Editing a minibinder against a gene transfer agent protein

An arginine sits among the aromatic and aliphatic side chains of a β-sheet on the target, a gene transfer agent protein from Asticcacaulis. A 68-residue minibinder lays its first helix across this surface. All structures and binding effects described here are predicted, and none has been measured.

Target sequence: MALDPLRDVQKALIAHLKSQHTLKVWLGNMVRIYDDVPPDPVFPYVALTRVEAQAVSGADTATEQVITLMAVSRFSGTEEARAIAFELRVVLDQAALSLDDQHLVSVRVSYLDVFRSADKRSIYGLVRLRVVTEANPI

Starting binder: LTIEEEAVLYSSSAKQYGQSLENGTDSMTREEFKNTVKDLEKLVKNASEEDREILSPVLEKAKRVLNQ

Modelled complex:
Amino acid sequence: MALDPLRDVQKALIAHLKSQHTLKVWLGNMVRIYDDVPPDPVFPYVALTRVEAQAVSGADTATEQVITLMAVSRFSGTEEARAIAFELRVVLDQAALSLDDQHLVSVRVSYLDVFRSADKRSIYGLVRLRVVTEANPI
Amino acid sequence: LTIEEEAVLYSSSAKQYGQSLENGTDSMTREEFKNTVKDLEKLVKNASEEDREILSPVLEKAKRVLNQ
């Protein structure tokens, strides 16, 4: 289990984001990013909502992960959600994530958009990320 | 995830795939989106009536995009 690329990347991703001082203006000093959103969270925050992993064709030791980050805003317009999503793209695209067990091949932002909830109470800044890792030889 | 957040996730996938077709980009493959639609179909099938009202329009739009 020590060679789990999903856990390695998730840990590194969260640590990377919490180290970004430019996110503190939106997400607070402790940088409100969660893999499991607490009850009654403080807004805005970022949630790691979906992780999908697949093998890389022709590379038995490589994994590609598609990770969706959702900034959740209750501001009365799209500005806050858009600002957070944009900053996530700035700090994540081609980021040099520090992995414990895996070798980082690439990180790229593949999609960014802003959506309003059906009840119009929330606005979502959505960033989709592709991370390719390769297992270290044992 | 709440049902509203699920709706946003699936709507975003449909929009991303549609943009990939329009722009000739490779940000999401057809196979990836096809699997996403299958997951959404399963979610809708298992959903309560209230949740289905939220998710069904998303599924219908996703199917239209997949068949483009």
């Amino acid at each position: 289990m020590a060679l789990d690329p999903l856990r390695d990347v998730q840990k590194a991703l969260i640590a990377h984001l919490k180290s970004q001082h430019t996110l503190k203006v939106w997400l607070g000093n402790m940088v409100r990013i969660y893999d499991d959103v607490p009850p009654d969270p403080v807004f805005p925050y970022v949630a790691l909502t979906r992780v999908e992993a697949q093998a890389v064709s022709g590379a038995d030791t490589a994994t590609e992960q598609v990770i969706t980050l959702m900034a959740v805003s209750r501001f009365s317009g799209t500005e806050e959600a858009r600002a957070i999503a944009f900053e996530l793209r700035v700090v994540l695209d081609q980021a040099a994530l520090s992995l414990d067990d895996q070798h980082l091949v690439s990180v790229r932002v593949s999609y960014l958009d802003v959506f309003r909830s059906a009840d119009k109470r929330s606005i979502y800044g959505l960033v989709r990320l592709r991370v390719v890792t390769e297992a270290n030889p044992i | 995830l709440t049902i509203e957040e699920e709706a946003v996730l699936y709507s975003s996938s449909a929009k991303q795939y549609g943009q990939s077709l329009e722009n000739g980009t490779d940000s999401m493959t057809r196979e990836e989106f096809k699997n996403t639609v299958k997951d959404l179909e399963k979610l809708v099938k298992n959903a309560s009536e209230e949740d289905r009202e939220i998710l069904s329009p998303v599924l219908e739009k996703a199917k239209r995009v997949l068949n483009q």

Each design edits the parent, meaning the best binder so far.

1. Binder Q16 rests on target Y111 and hydrogen-bonds to that arginine, R128, while binder Q19 grazes Y111. How does Q16W+Q19F affect affinity? Predicted affinity drops sharply, and no reliable binding arrangement emerges. Tryptophan may be too bulky to replace the glutamine, though either edit could be responsible.

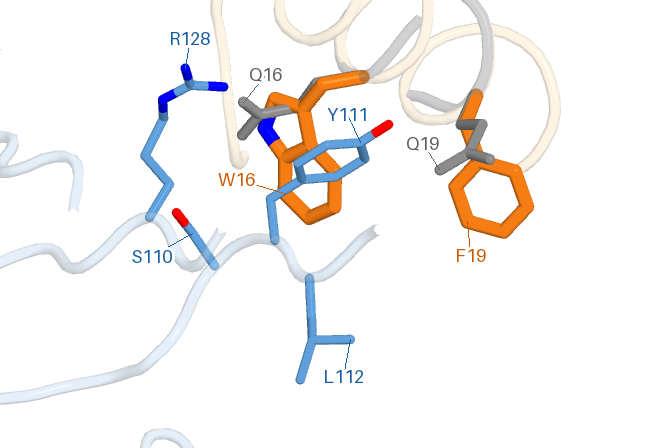
Q16W+Q19F overlaid on the parent's pose near target Y111 and R128, with old side chains gray, new ones orange and target residues blue. Dashes in these pictures mark polar contacts in a single prediction; only those that persist from model to model count as bonds in the text.

2. Binder E4 touches target A118 and hydrogen-bonds to its backbone, and binder E5 lies against target M70 and Y124. Is E4G+E5K good or bad for binding? Very bad, by prediction. The binder finds no clear placement, perhaps because glycine removes the bonding side chain and loosens the helix.

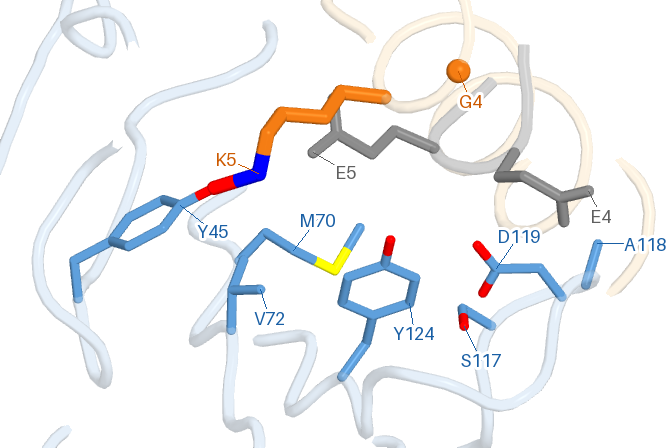
E4G+E5K near target M70, A118 and Y124.

3. Binder S11 has no lasting contact, whereas Q16 engages target Y111 and R128. Does S11V+Q16M at least match the parent? No, it is predicted to fall short. Methionine packs against both partners but loses the hydrogen bond, a plausible cost. Binder D26 gains salt bridges to target R108 and R130, while binder E4 and E6 release target A118 and R50.

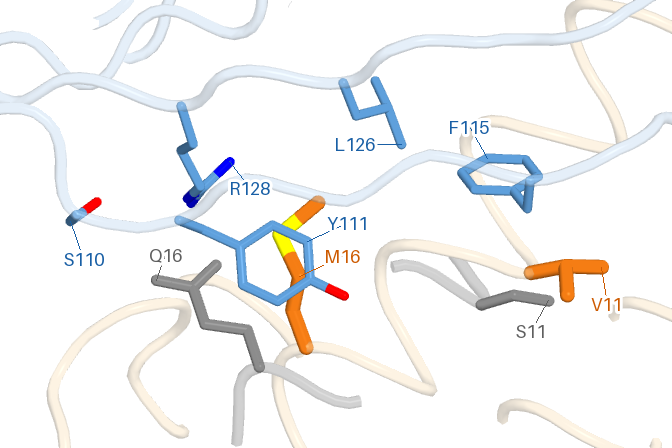
S11V+Q16M near target Y111, F115 and R128.

4. Binder Q16 bonds to target R128, and binder M28 only brushes target R130. What happens with Q16R+M28L? Modelled binding gets much weaker, with no dependable complex. The new arginine may be repelled by R128.

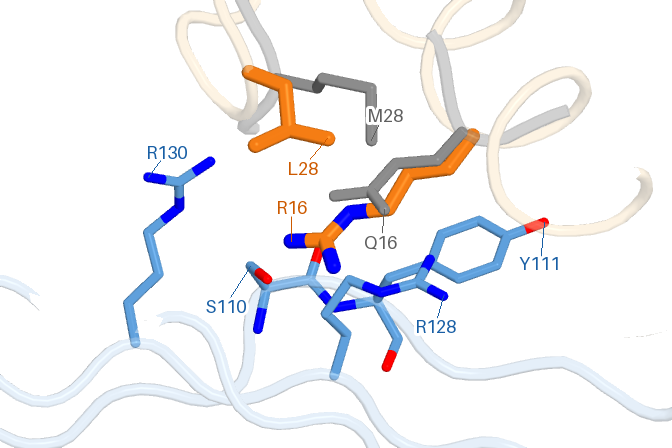
Q16R+M28L overlaid on the parent's pose near target Y111, R128 and R130.

5. Binder E4 holds the backbone of target A118, and binder E6 forms a salt bridge with target R50. Which binds more strongly, E4I+E6D or the parent? The parent is predicted to. I4 touches target S117 without a hydrogen bond, and the shorter D6 loses R50, which pairs with binder D39 instead. Either lost bond could account for the decline.

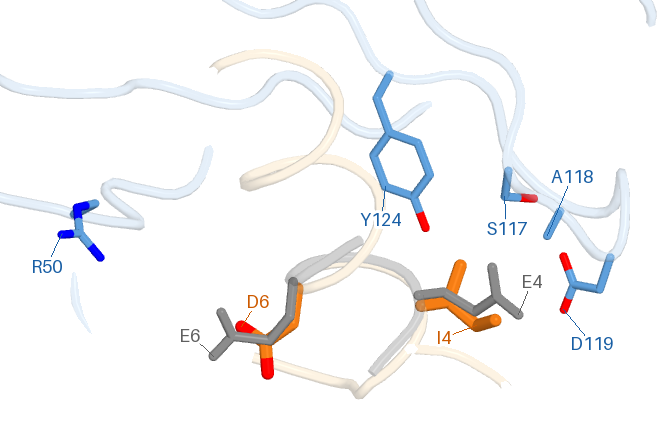
E4I+E6D near target R50, S117 and A118.

6. Binder S12 nestles against target F115 and L126 and bonds to R128, while binder K15 lies on F115 and pairs with target D113. What does S12D+K15V do to affinity? Computed affinity falls steeply, leaving the binder's position uncertain. Aspartate may fit poorly against hydrophobic neighbours, and valine cannot keep the salt bridge.

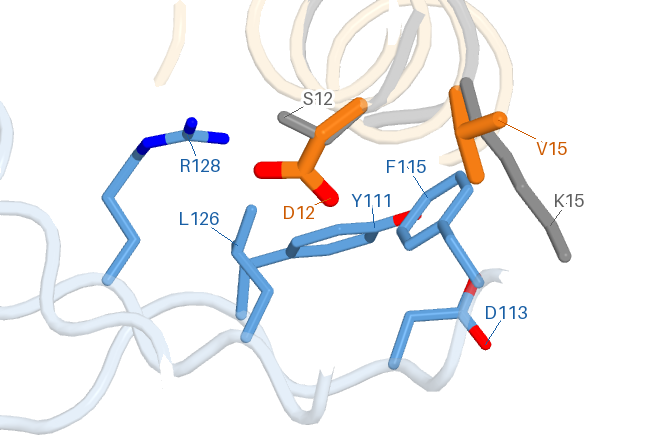
S12D+K15V overlaid on the parent's pose near target D113, F115, L126 and R128.

7. Binder E5 covers target M70 and Y124, and binder K15 meets target D113 and F115. Is E5V+K15R good or bad for binding? The prediction is very bad, with no settled arrangement. Arginine preserves the charge, so suspicion leans toward valine, which is short and a poorer helix former, but neither edit is tested alone.

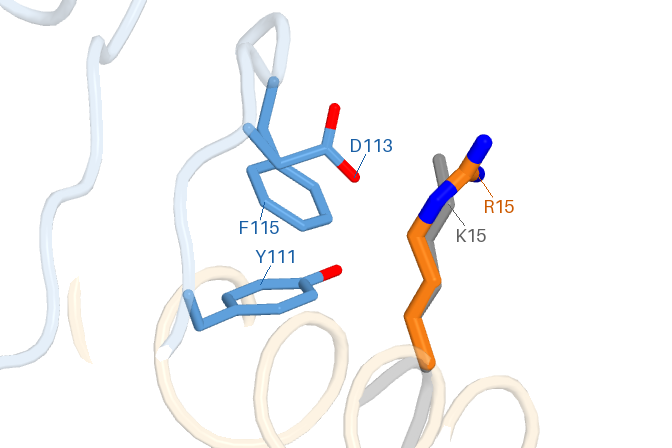
K15R overlaid on the parent's pose near target Y111, D113 and F115.

8. Binder K15 pairs with target D113, while binder E32 bonds to target Q54 and pairs with R130, close to the like-charged E64. Is K15E+E32V at least as good as the parent? No, it is expected to fall far short, and no trustworthy complex appears. A likely reason is that both salt bridges become impossible and a negative charge now faces D113.

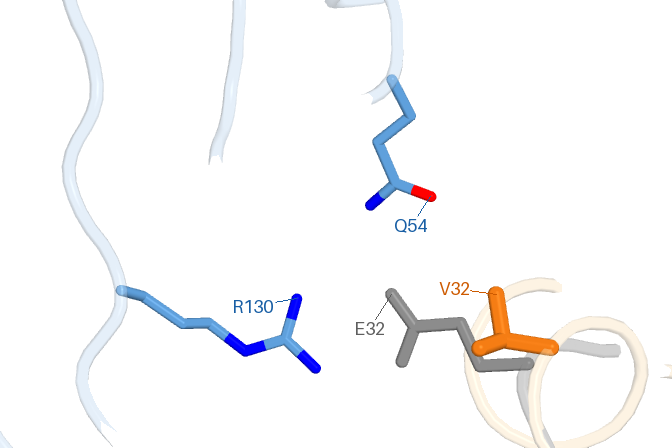
E32V overlaid on the parent's pose near target Q54 and R130.

9. Binder L1 leans on target T49, and binder E32 reaches target Q54 and R130. What happens with L1Y+E32D? Predicted binding weakens greatly, without a well-defined placement. Aspartate may be too short to reach, or tyrosine too large beside T49.

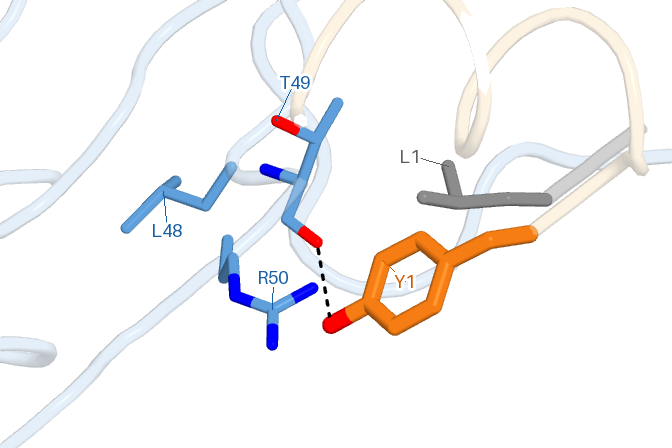
L1Y near target L48, T49 and R50.

10. Binder V8 sits among target M70, F115 and Y124, and binder S13 skims target R128. Which binds more strongly, V8I+S13D or the parent? The design is predicted to be stronger and becomes the parent. I8 keeps the same neighbours, and D13 forms salt bridges with target R50 and R128. Binder E6 gives up R50, and binder L9 leaves target T68. Fuller packing, better charge pairing or both may explain the gain.

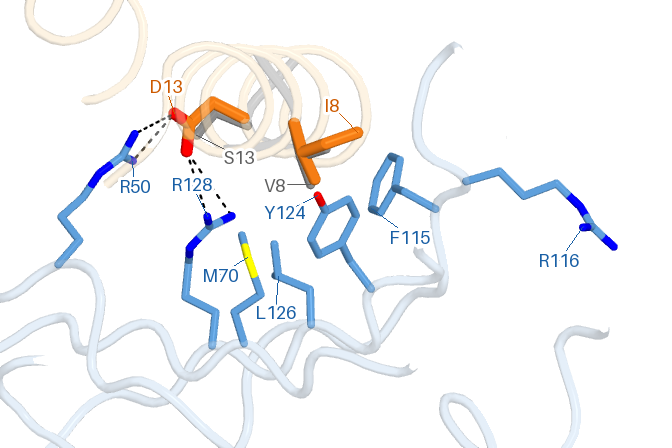
V8I+S13D near target R50, M70, F115, Y124 and R128.

11. Binder K15 engages target D113 and F115, and binder E32 engages target Q54 and R130. How does K15R+E32S change affinity? Predicted affinity decreases. R15 keeps the lysine's contacts and adds target Y111, whereas S32 holds nothing steadily. This suggests that the cost lies in the bonds lost at position 32.

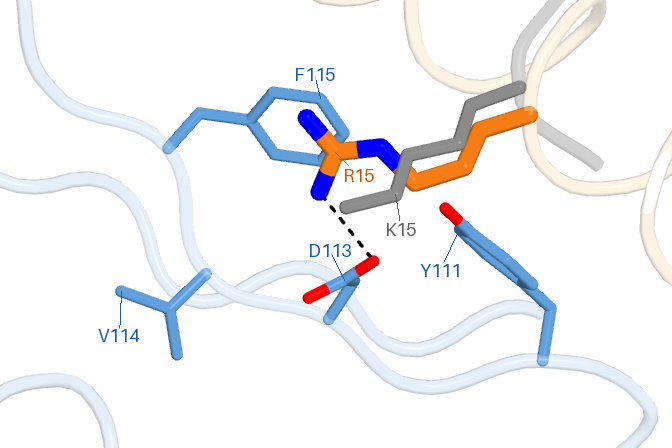
K15R near target Y111, D113 and F115.

12. Binder D13 spans target R50 and R128, and binder Q16 meets target Y111 and R128. Is D13E+Q16E good or bad for binding? Bad, as modelled. E16 stays on Y111 and pairs with R128, but E13 keeps only R50 and approaches target E52, which probably repels it. Binder E6 and L9 gain contacts, while binder K15 slips off target F115.

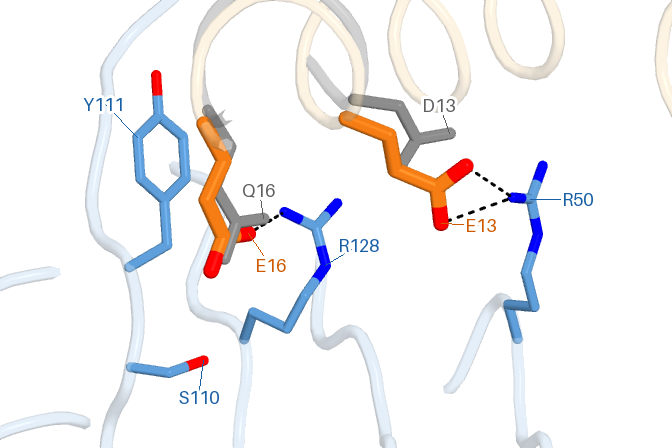
D13E+Q16E near target R50, Y111 and R128.

13. Binder L1 touches target T49, and binder E4 now rests on target S117 while bonding to the A118 backbone. Does L1M+E4D at least equal the parent? Yes, it is predicted to surpass it, and both edits carry forward. M1 stays on T49, D4 keeps the glutamate's contacts and adds a hydrogen bond to target Y124, and binder L9 regains target T68. The shorter acid plausibly fits better, though methionine may contribute.

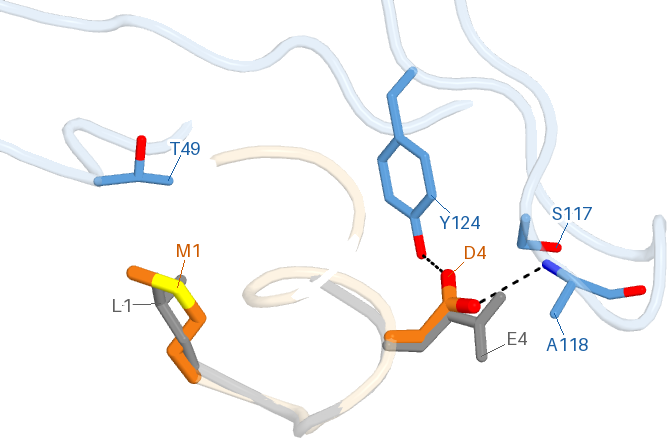
L1M+E4D near target T49, S117, A118 and Y124.

14. Binder D4 engages target S117, A118 and Y124, and binder L9 lies over target T49, T68 and M70. What happens with D4Y+L9K? Computed binding becomes far weaker, and no credible arrangement remains. Tyrosine may crowd the target's loop, while lysine would bring charge into a snug, uncharged patch.

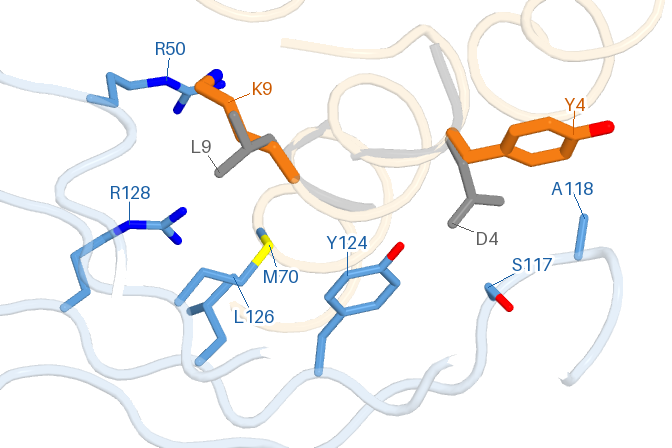
D4Y+L9K overlaid on the parent's pose near target M70, S117, A118 and Y124.

15. Binder M1 touches target T49, and binder Q16 contacts target Y111 and R128. Which binds more strongly, M1Y+Q16Y or the parent? The parent, by a wide predicted margin, and the design cannot be placed reliably. Aromatic rings at these positions also feature in earlier losses, suggesting that one or both lack room.

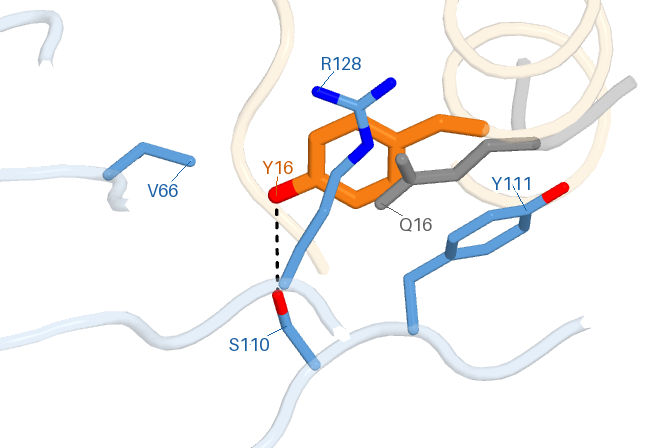
Q16Y near target V66, Y111 and R128.

16. Binder D4 touches target S117 and bonds to A118 and Y124, while binder Q19 hardly reaches target Y111. What is the effect of D4E+Q19V on affinity? Predicted affinity decreases greatly. Neither new residue keeps a stable contact, and binder E5 loses target M70. Glutamate at position 4 holds the loop in earlier parents, so its length alone does not explain so large a drop.

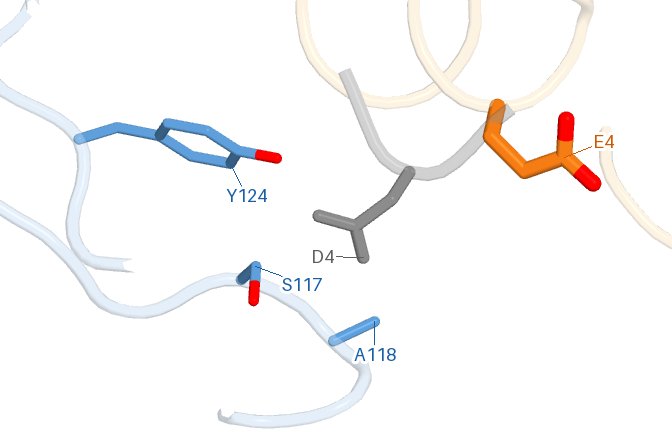
D4E near target S117, A118 and Y124.

The best binder overall is design 13, which carries L1M+E4D+V8I+S13D. It is predicted to bind far better than the starting binder, with a confidently modelled interface.

Final binder: MTIDEEAILYSSDAKQYGQSLENGTDSMTREEFKNTVKDLEKLVKNASEEDREILSPVLEKAKRVLNQ

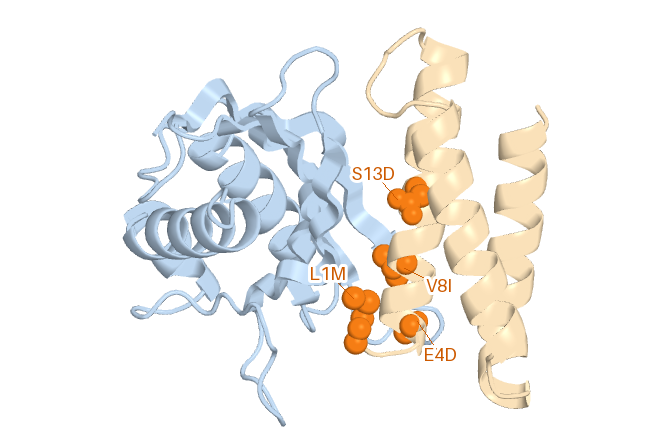
The whole final complex, with the target pale blue, the binder pale orange and the side chains changed by L1M+E4D+V8I+S13D as orange spheres.

What does this target want from a binder? The predictions favor a helix with an aliphatic centre: binder I8 against target M70, F115 and Y124, and binder L9 against target T49, T68 and M70. Binder M1 and E5 extend that packing, and the small S12 fits against target F115 and L126 while bonding to R128.

Around the centre, they favor polar side chains of matching length and charge. Short acids suit binder position 4, by target A118 and Y124, and position 13, between target R50 and R128. Binder K15 supplies a positive charge for target D113, binder Q16 an amide for R128, and binder E32 a long acid for target Q54 and R130.

The predictions argue against aromatic rings at binder positions 1, 4 and 16, charge at 9 or 12, replacing E5, removing the positive charge at 15, and shortening E32. Because every design pairs two edits, each of these single-position preferences remains an inference.